Client: The target is the C-terminal domain of an M1 alanyl aminopeptidase from Burkholderiales, and the binder is a nanobody.

Target sequence: MAVAIEHPAFKMNNPNRVRSVIHAFCLNNPASFHQADGSGYAFCAESVLALDPINPQVAARLARGLDRWRHFAQPYQGHMLSALKQVAACETLSADVKEVVSKALAS

Starting nanobody: DVQLQASGGGSVQAGGSLRLSCVASQNIDDIGFMGWYRQVPGSQRERVALILLGIITYAGSVEGRFTISRDNAKNSIYLQMNNLKPEDSAVYYCRAFRGSLYWGQGTQVTVSS

Predicted complex (target, then binder):
Amino acid sequence: MAVAIEHPAFKMNNPNRVRSVIHAFCLNNPASFHQADGSGYAFCAESVLALDPINPQVAARLARGLDRWRHFAQPYQGHMLSALKQVAACETLSADVKEVVSKALAS
Amino acid sequence: DVQLQASGGGSVQAGGSLRLSCVASQNIDDIGFMGWYRQVPGSQRERVALILLGIITYAGSVEGRFTISRDNAKNSIYLQMNNLKPEDSAVYYCRAFRGSLYWGQGTQVTVSS
Repeated sequence: MAVAIEHPAFKMNNPNRVRSVIHAFCLNNPASFHQADGSGYAFCAESVLALDPINPQVAARLARGLDRWRHFAQPYQGHMLSALKQVAACETLSADVKEVVSKALAS
Repeated sequence: DVQLQASGGGSVQAGGSLRLSCVASQNIDDIGFMGWYRQVPGSQRERVALILLGIITYAGSVEGRFTISRDNAKNSIYLQMNNLKPEDSAVYYCRAFRGSLYWGQGTQVTVSS
């Protein structure tokens, strides 16, 4: 029996499994992701910044969860924008993530 | 709703060590995001160390000196701080995400030259 069966799915050392869990929350769980206090967007931004040095393609896909920020009413729009700006401010940002957040901010 | 209790702060001389603890009010087996942040007066909280689904990251200023770990059986995460410097002086906060982001109360770390 694999050790993973006895542990919660959130104890992961494989970037693809980490991507799947974070992707499910940020992209497939809109009620929890879209919180009025911005907690879900802040979690997404922190996850992007943590994953970017390890797997820029995974981090970039996650950052796309913030692309549609202009389509949301306040306070959601403002919190999504703040999350994008937090990611964009990182000086060591990968080209993959930089492209996604730059396009989201420009559009 | 997750309540977090940070402890282990104190005063040490430069070069010294401290270990911070953060105890969660609930089982943390399913919490994939837990970490330590710090704040000096007049500044925003900055990330120090983060466990994200088994991936560990550190701020560049603490890499090689600080070690984050977790003990799910004790619902706790730890920050082992070695070779402390005066610029490490701050209030340290633990943070977790379970549907929402939660902050612990701070614990003061003071490093004198």

What is the site like?

Consultant: It is largely helical and nonpolar. Numbering each chain sequentially, the nanobody's CDR2 lies against target Val18, Ile22 and Ala50, and its CDR3 against Phe25, Gln35, Ser39 and Phe43. Binder Tyr37, Arg47 and Arg95 make polar contacts with target Glu46. All structures and binding effects here are computed, not measured.

Client: Is the Leu101Asp variant predicted to bind more tightly than the starting design?

Consultant: No, far more weakly. Leu101 in CDR3 rests on target Ser39 and Ala42, whereas the variant has no reliable pose. Aspartate's charge may suit that partly covered spot poorly.

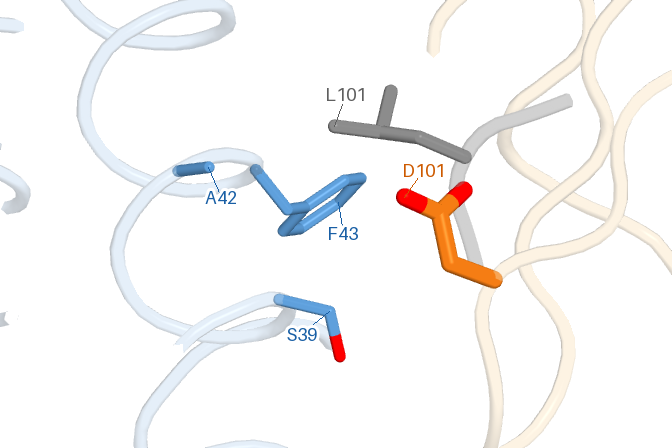
Leu101Asp near target Ser39, Ala42 and Phe43, with the old side chain gray, the new one orange and target residues blue. Dashes in these pictures mark polar contacts in a single prediction; some don't hold up in repeat predictions, and the text doesn't count them.

Client: With Phe33His/Leu53Met, would predicted binding stay the same?

Consultant: Yes, roughly. In CDR1, His33 keeps target Phe43, leaves Glu46, touches Ile22 and hydrogen-bonds to Ser47. In CDR2, Met53 trades target Val21 for Leu51. The binder shifts, losing its Arg47 salt bridge, so gains and losses may cancel. The starting design stays.

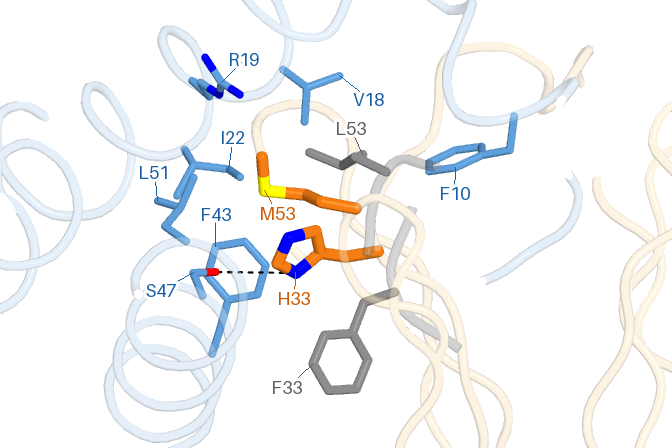
Phe33His/Leu53Met with target Val18, Ile22, Phe43, Ser47 and Leu51.

Client: Is the computed effect of Asp29Asn/Ser100Thr on affinity positive, negative or null?

Consultant: Positive, making this the running best. Thr100 keeps serine's hydrogen bond to target Gln35 and adds one to Ser39, while position 29 in CDR1 loses a faint touch on target Phe10. The new bond could explain the gain, but neither mutation is tested alone.

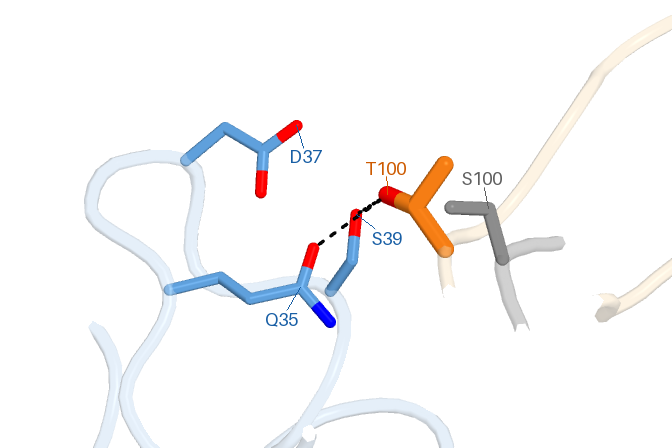
Ser100Thr with target Gln35, Asp37 and Ser39.

Client: Would Phe33Tyr/Gly99Ser be expected to bind better or worse than the running best?

Consultant: Far worse, with no dependable pose. Phe33 lies against target Phe43 and Glu46, and Gly99's backbone hydrogen-bonds to target Gln35. Either added hydroxyl might be hard to accommodate.

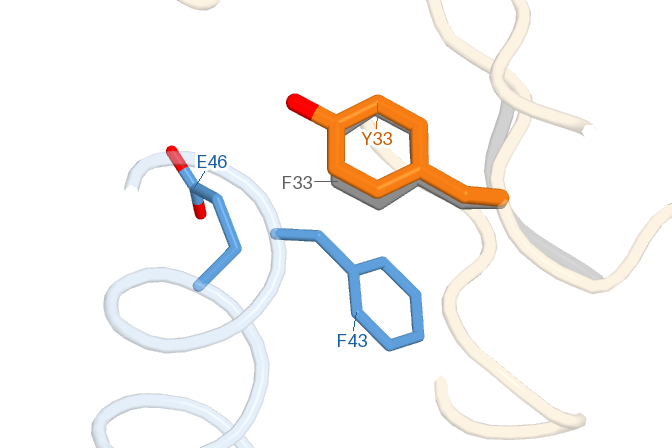
Phe33Tyr with target Phe43 and Glu46.

Client: Describe the predicted binding of Ile55Lys/Tyr58Phe.

Consultant: It is weaker than the running best's. In CDR2, Ile55 sits against target Ile54, but lysine only brushes Leu49 and Pro53. Position 58 loses its backbone hydrogen bond to target Ala2 as the binder shifts. Replacing a greasy contact with a charge may contribute.

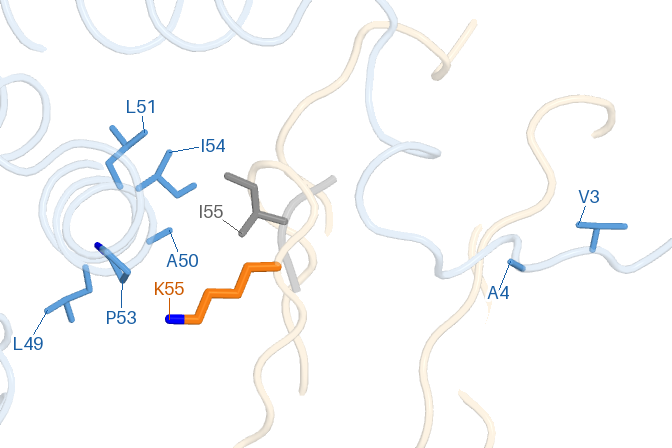
Ile55Lys near target Leu49, Pro53 and Ile54.

Client: Does Phe33Tyr/Phe97Pro reduce the modelled hold on the target?

Consultant: Yes, greatly, and the pose becomes uncertain. Phe97 in CDR3 spans target Phe25, Ser39 and Phe43. Proline cannot supply that aromatic surface and constrains the backbone, though Tyr33 may share the blame.

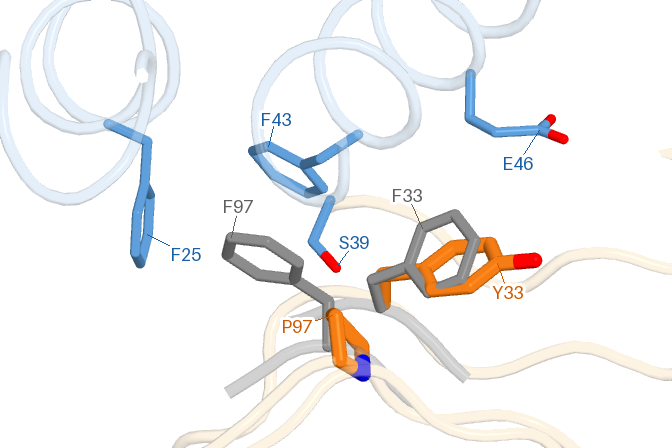
Phe33Tyr/Phe97Pro laid onto the earlier pose, with target Phe25, Ser39, Phe43 and Glu46.

Client: Is Leu101Val predicted to bind more tightly?

Consultant: No, much more weakly. Leu101 touches target Ser39 in the running best, but the shorter, branched valine yields no trustworthy pose, so contacts cannot explain the drop.

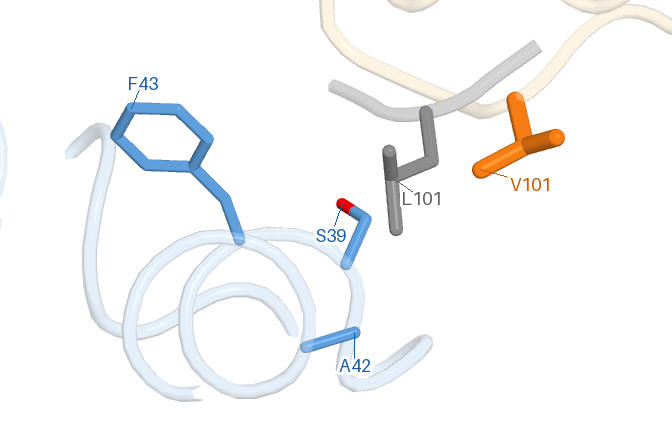
Leu101Val near target Ser39, Ala42 and Phe43.

Client: If Thr100Tyr were the only difference, would computed binding be unchanged?

Consultant: No, it would decrease, and the placement is unclear. Threonine hydrogen-bonds to target Gln35 and Ser39; tyrosine's hydroxyl probably sits too far out to do likewise.

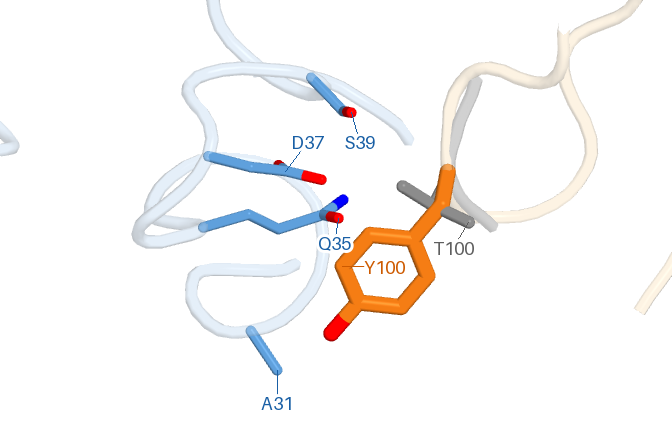
Thr100Tyr laid onto the earlier pose, with target Gln35, Asp37 and Ser39.

Client: Which way does Leu50Tyr move predicted affinity?

Consultant: Down. In CDR2, Tyr50 keeps leucine's contact with target Glu46 and adds a hydrogen bond to it. But the binder shifts: Tyr37 and Phe33 lose Glu46, and Leu52 leaves target Phe43. The new bond seems to come at the expense of established contacts.

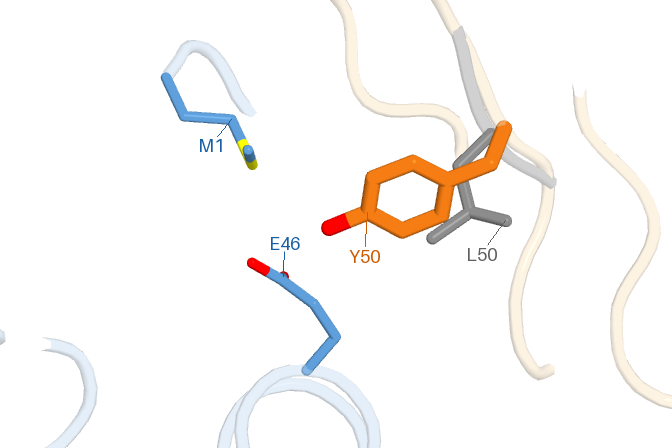
Leu50Tyr with target Met1 and Glu46, the old binder laid onto the new pose.

Client: Should Ile56Val/Arg95Tyr bind better or worse in the predictions?

Consultant: Much worse, without a settled pose. Ile56 in CDR2 pairs its backbone with target Ala4 and touches Glu6. Arg95 only grazes target Ala42 and Glu46 here, yet removing its positive charge near that glutamate could matter. Their effects cannot be separated.

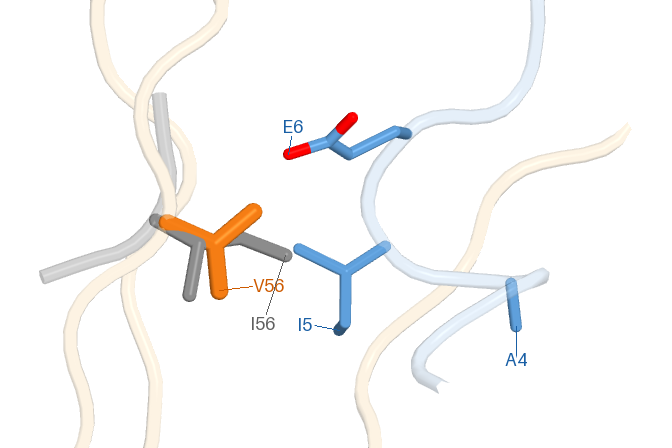
Ile56Val with target Ala4, Ile5 and Glu6.

Client: How does Leu53Arg/Gly99Leu compare in modelled binding?

Consultant: It is far weaker, with no credible placement. Arginine would put a charge where Leu53 meets target Val21 and Ile22, while leucine adds bulk where the binder's backbone meets target Gln35. Either could be costly.

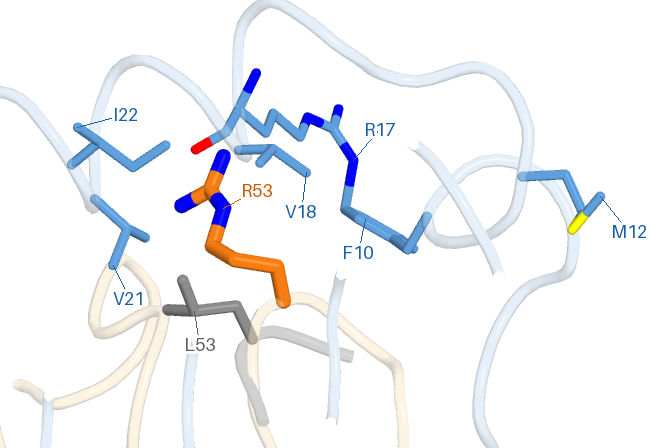
Leu53Arg near target Val18, Val21 and Ile22.

Client: Does Leu52Arg/Leu101Phe loosen the predicted hold?

Consultant: Yes, sharply, and no firm pose emerges. Leu52 nestles among target Ile22, Phe43, Ser47 and Ala50, mostly nonpolar company for an arginine. Phe101 also adds bulk beside target Ser39, so the cause is unresolved.

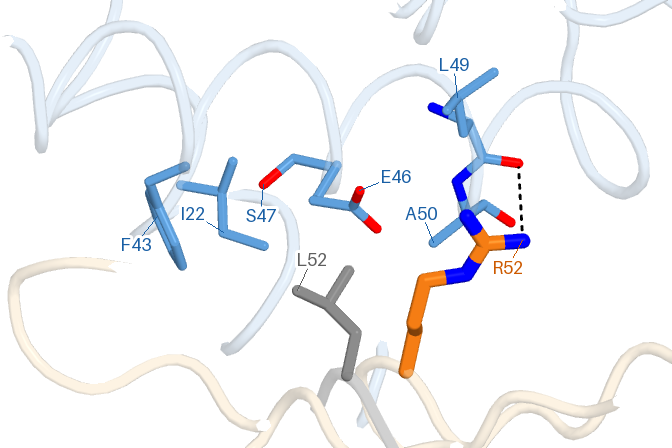
Leu52Arg among target Ile22, Phe43, Ser47 and Ala50.

Client: Is Gly99Phe expected to bind more tightly?

Consultant: No, more weakly. The backbone hydrogen bond to target Gln35 survives, and the ring gains no steady contact. The contacts leave the loss unexplained, though bulk may strain this loop.

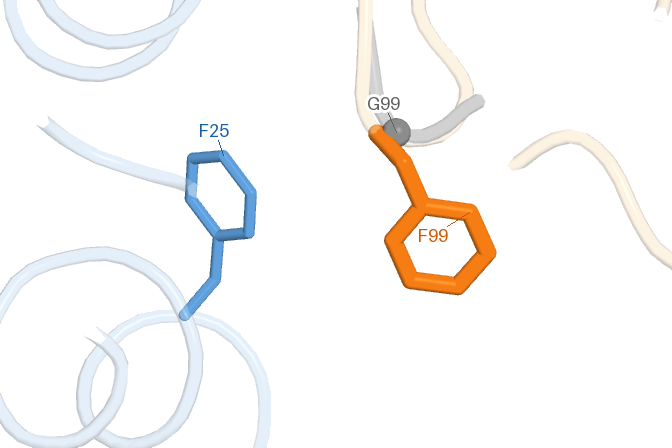
Gly99Phe with target Phe25.

Client: Would Ile31Phe leave predicted binding the same?

Consultant: No, it would increase, so this becomes the running best. In CDR1, Ile31 has no lasting target contact, and phenylalanine merely skims target Ala4. The binder shifts and Leu52 leaves target Ala50. None of this accounts for the gain, which may be indirect.

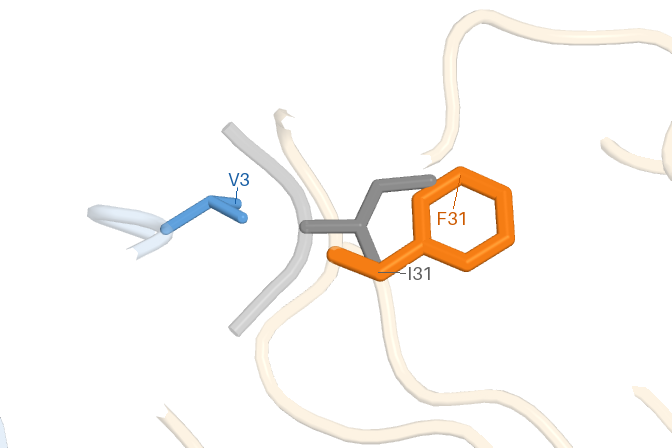
Ile31Phe with target Val3.

Client: What is the computed effect of Gly54Ser on affinity?

Consultant: About null, so it is not kept. In CDR2, Gly54 hardly reaches target His7. Serine touches target Met12 and hydrogen-bonds to its backbone, and binder Leu53 also reaches Met12 as the pose moves. Extra contacts need not bring a benefit.

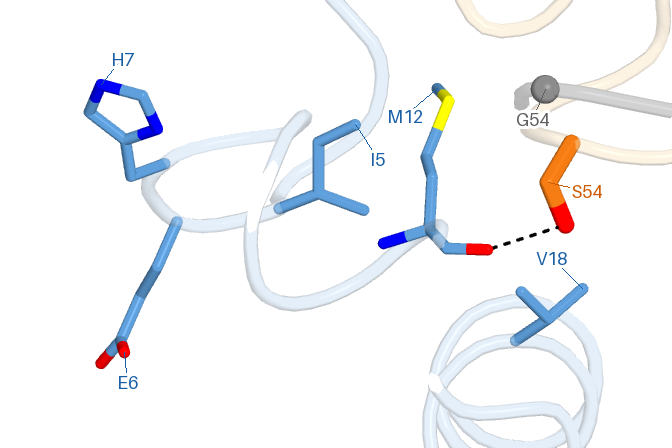
Gly54Ser near target His7, Met12 and Val18.

Client: Would Phe33Tyr/Leu101Glu be predicted to bind better or worse?

Consultant: Worse. The pose shifts, but Tyr33 retains target Phe43 and Glu46. Glu101 still touches target Ser39, while losing leucine's contact with Ala42 and backbone hydrogen bond to Ser39. That echoes the aspartate result, although Tyr33 could contribute.

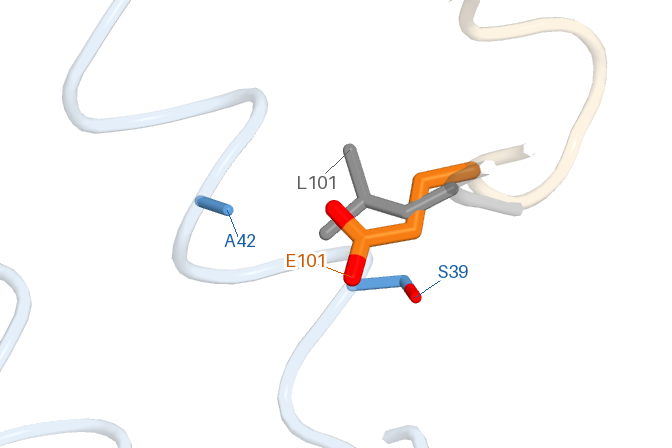
Leu101Glu with target Ser39 and Ala42.

Client: Describe the expected binding of Phe31Trp.

Consultant: It is far weaker. Tryptophan loses the light touch on target Ala4, and the binder moves, with Arg47 meeting target Met1 and CDR2 pairing its backbone with Ala4 and Glu6. Perhaps the larger ring favors a poorer arrangement; the contacts alone do not say.

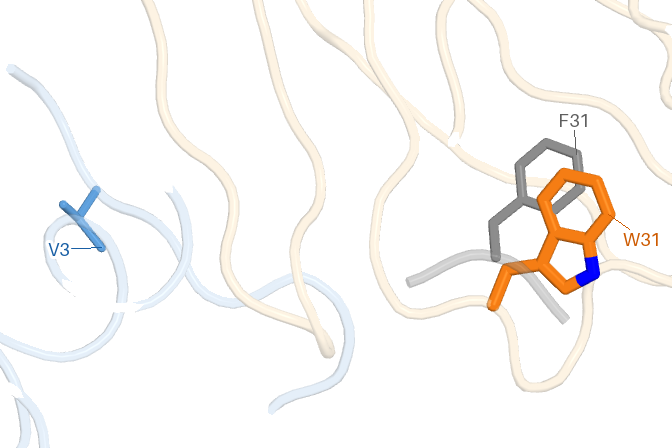
Phe31Trp with target Val3.

Client: Does Gly99Ala weaken the modelled hold?

Consultant: No, it is essentially unaffected, and glycine stays. The backbone hydrogen bond to target Gln35 persists through a shift in pose. A methyl group apparently fits where a phenyl ring is unwelcome.

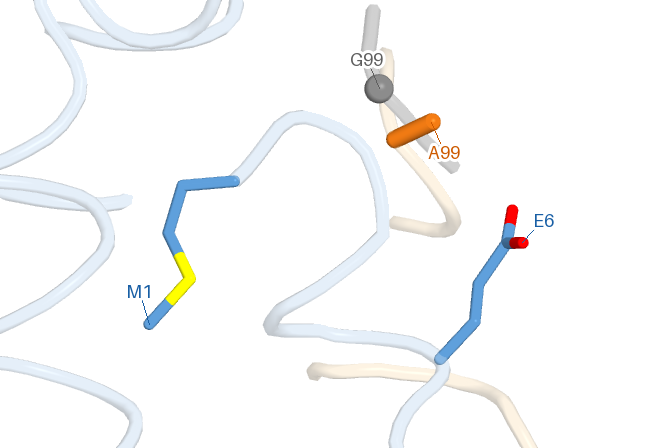
Gly99Ala with target Met1 and Glu6.

Client: On the current running best, is Leu101Val predicted to bind more tightly?

Consultant: Yes, and it is kept. In a shifted pose, valine loses target Ala42 but retains leucine's contact and backbone hydrogen bond with Ser39, which does not explain the gain. The same mutation fared far worse before Ile31Phe, so its predicted effect depends on the background.

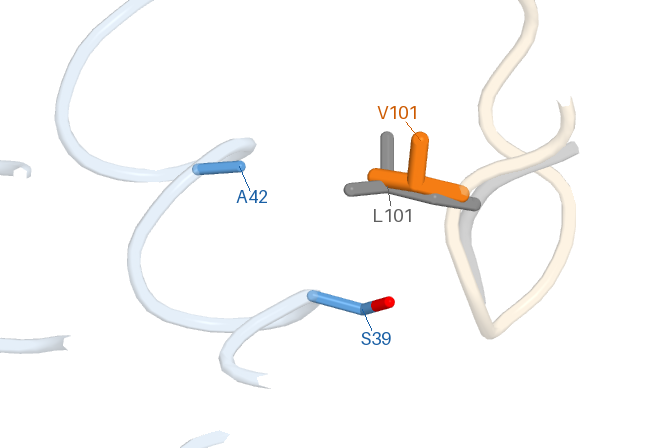
Leu101Val with target Ser39 and Ala42.

Client: Which design is best overall?

Consultant: The one carrying Asp29Asn/Ile31Phe/Ser100Thr/Leu101Val. It is predicted to bind far better than the start, with a confidently modelled interface.

Its sequence: DVQLQASGGGSVQAGGSLRLSCVASQNINDFGFMGWYRQVPGSQRERVALILLGIITYAGSVEGRFTISRDNAKNSIYLQMNNLKPEDSAVYYCRAFRGTVYWGQGTQVTVSS

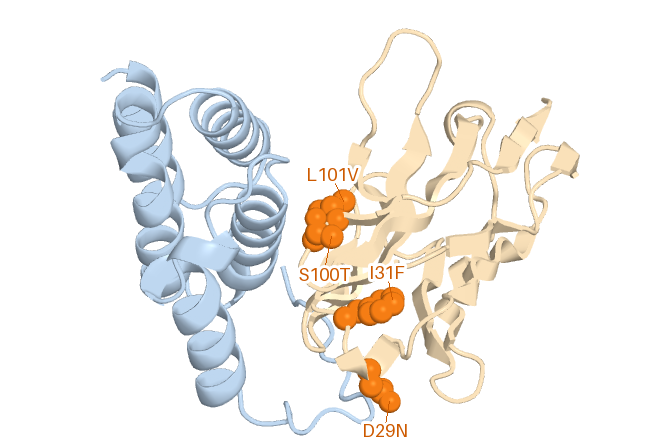
The final complex, target pale blue and binder pale orange, with side chains that differ from the start as orange spheres.

Client: What does this target want from a binder?

Consultant: The predictions favor binder Phe33 and Phe97 against target Phe43, with Phe97 also covering Phe25. Nonpolar Leu52, Leu53 and Ile55 cover the target's helical surface, including Val18, Ile22, Phe43, Ala50 and Ile54. Target Glu46 takes salt bridges from binder Arg47 and Arg95, a hydrogen bond from Tyr37 and contact from Leu50.

In CDR3, they favor glycine or alanine at 99, whose backbone bonds to target Gln35, and a small hydroxyl side chain at 100, where threonine ends up bonding to target Gln35, Asp37 and Ser39. At binder position 31 they prefer phenylalanine, and with it valine at 101.

They disfavor tryptophan at 31, tyrosine at 50, large rings at 99 or 100 and acids at 101. Positive charges at 52, 53 or 55, tyrosine at 33 or 95 and proline at 97 also look best avoided, though those appear only in paired mutations.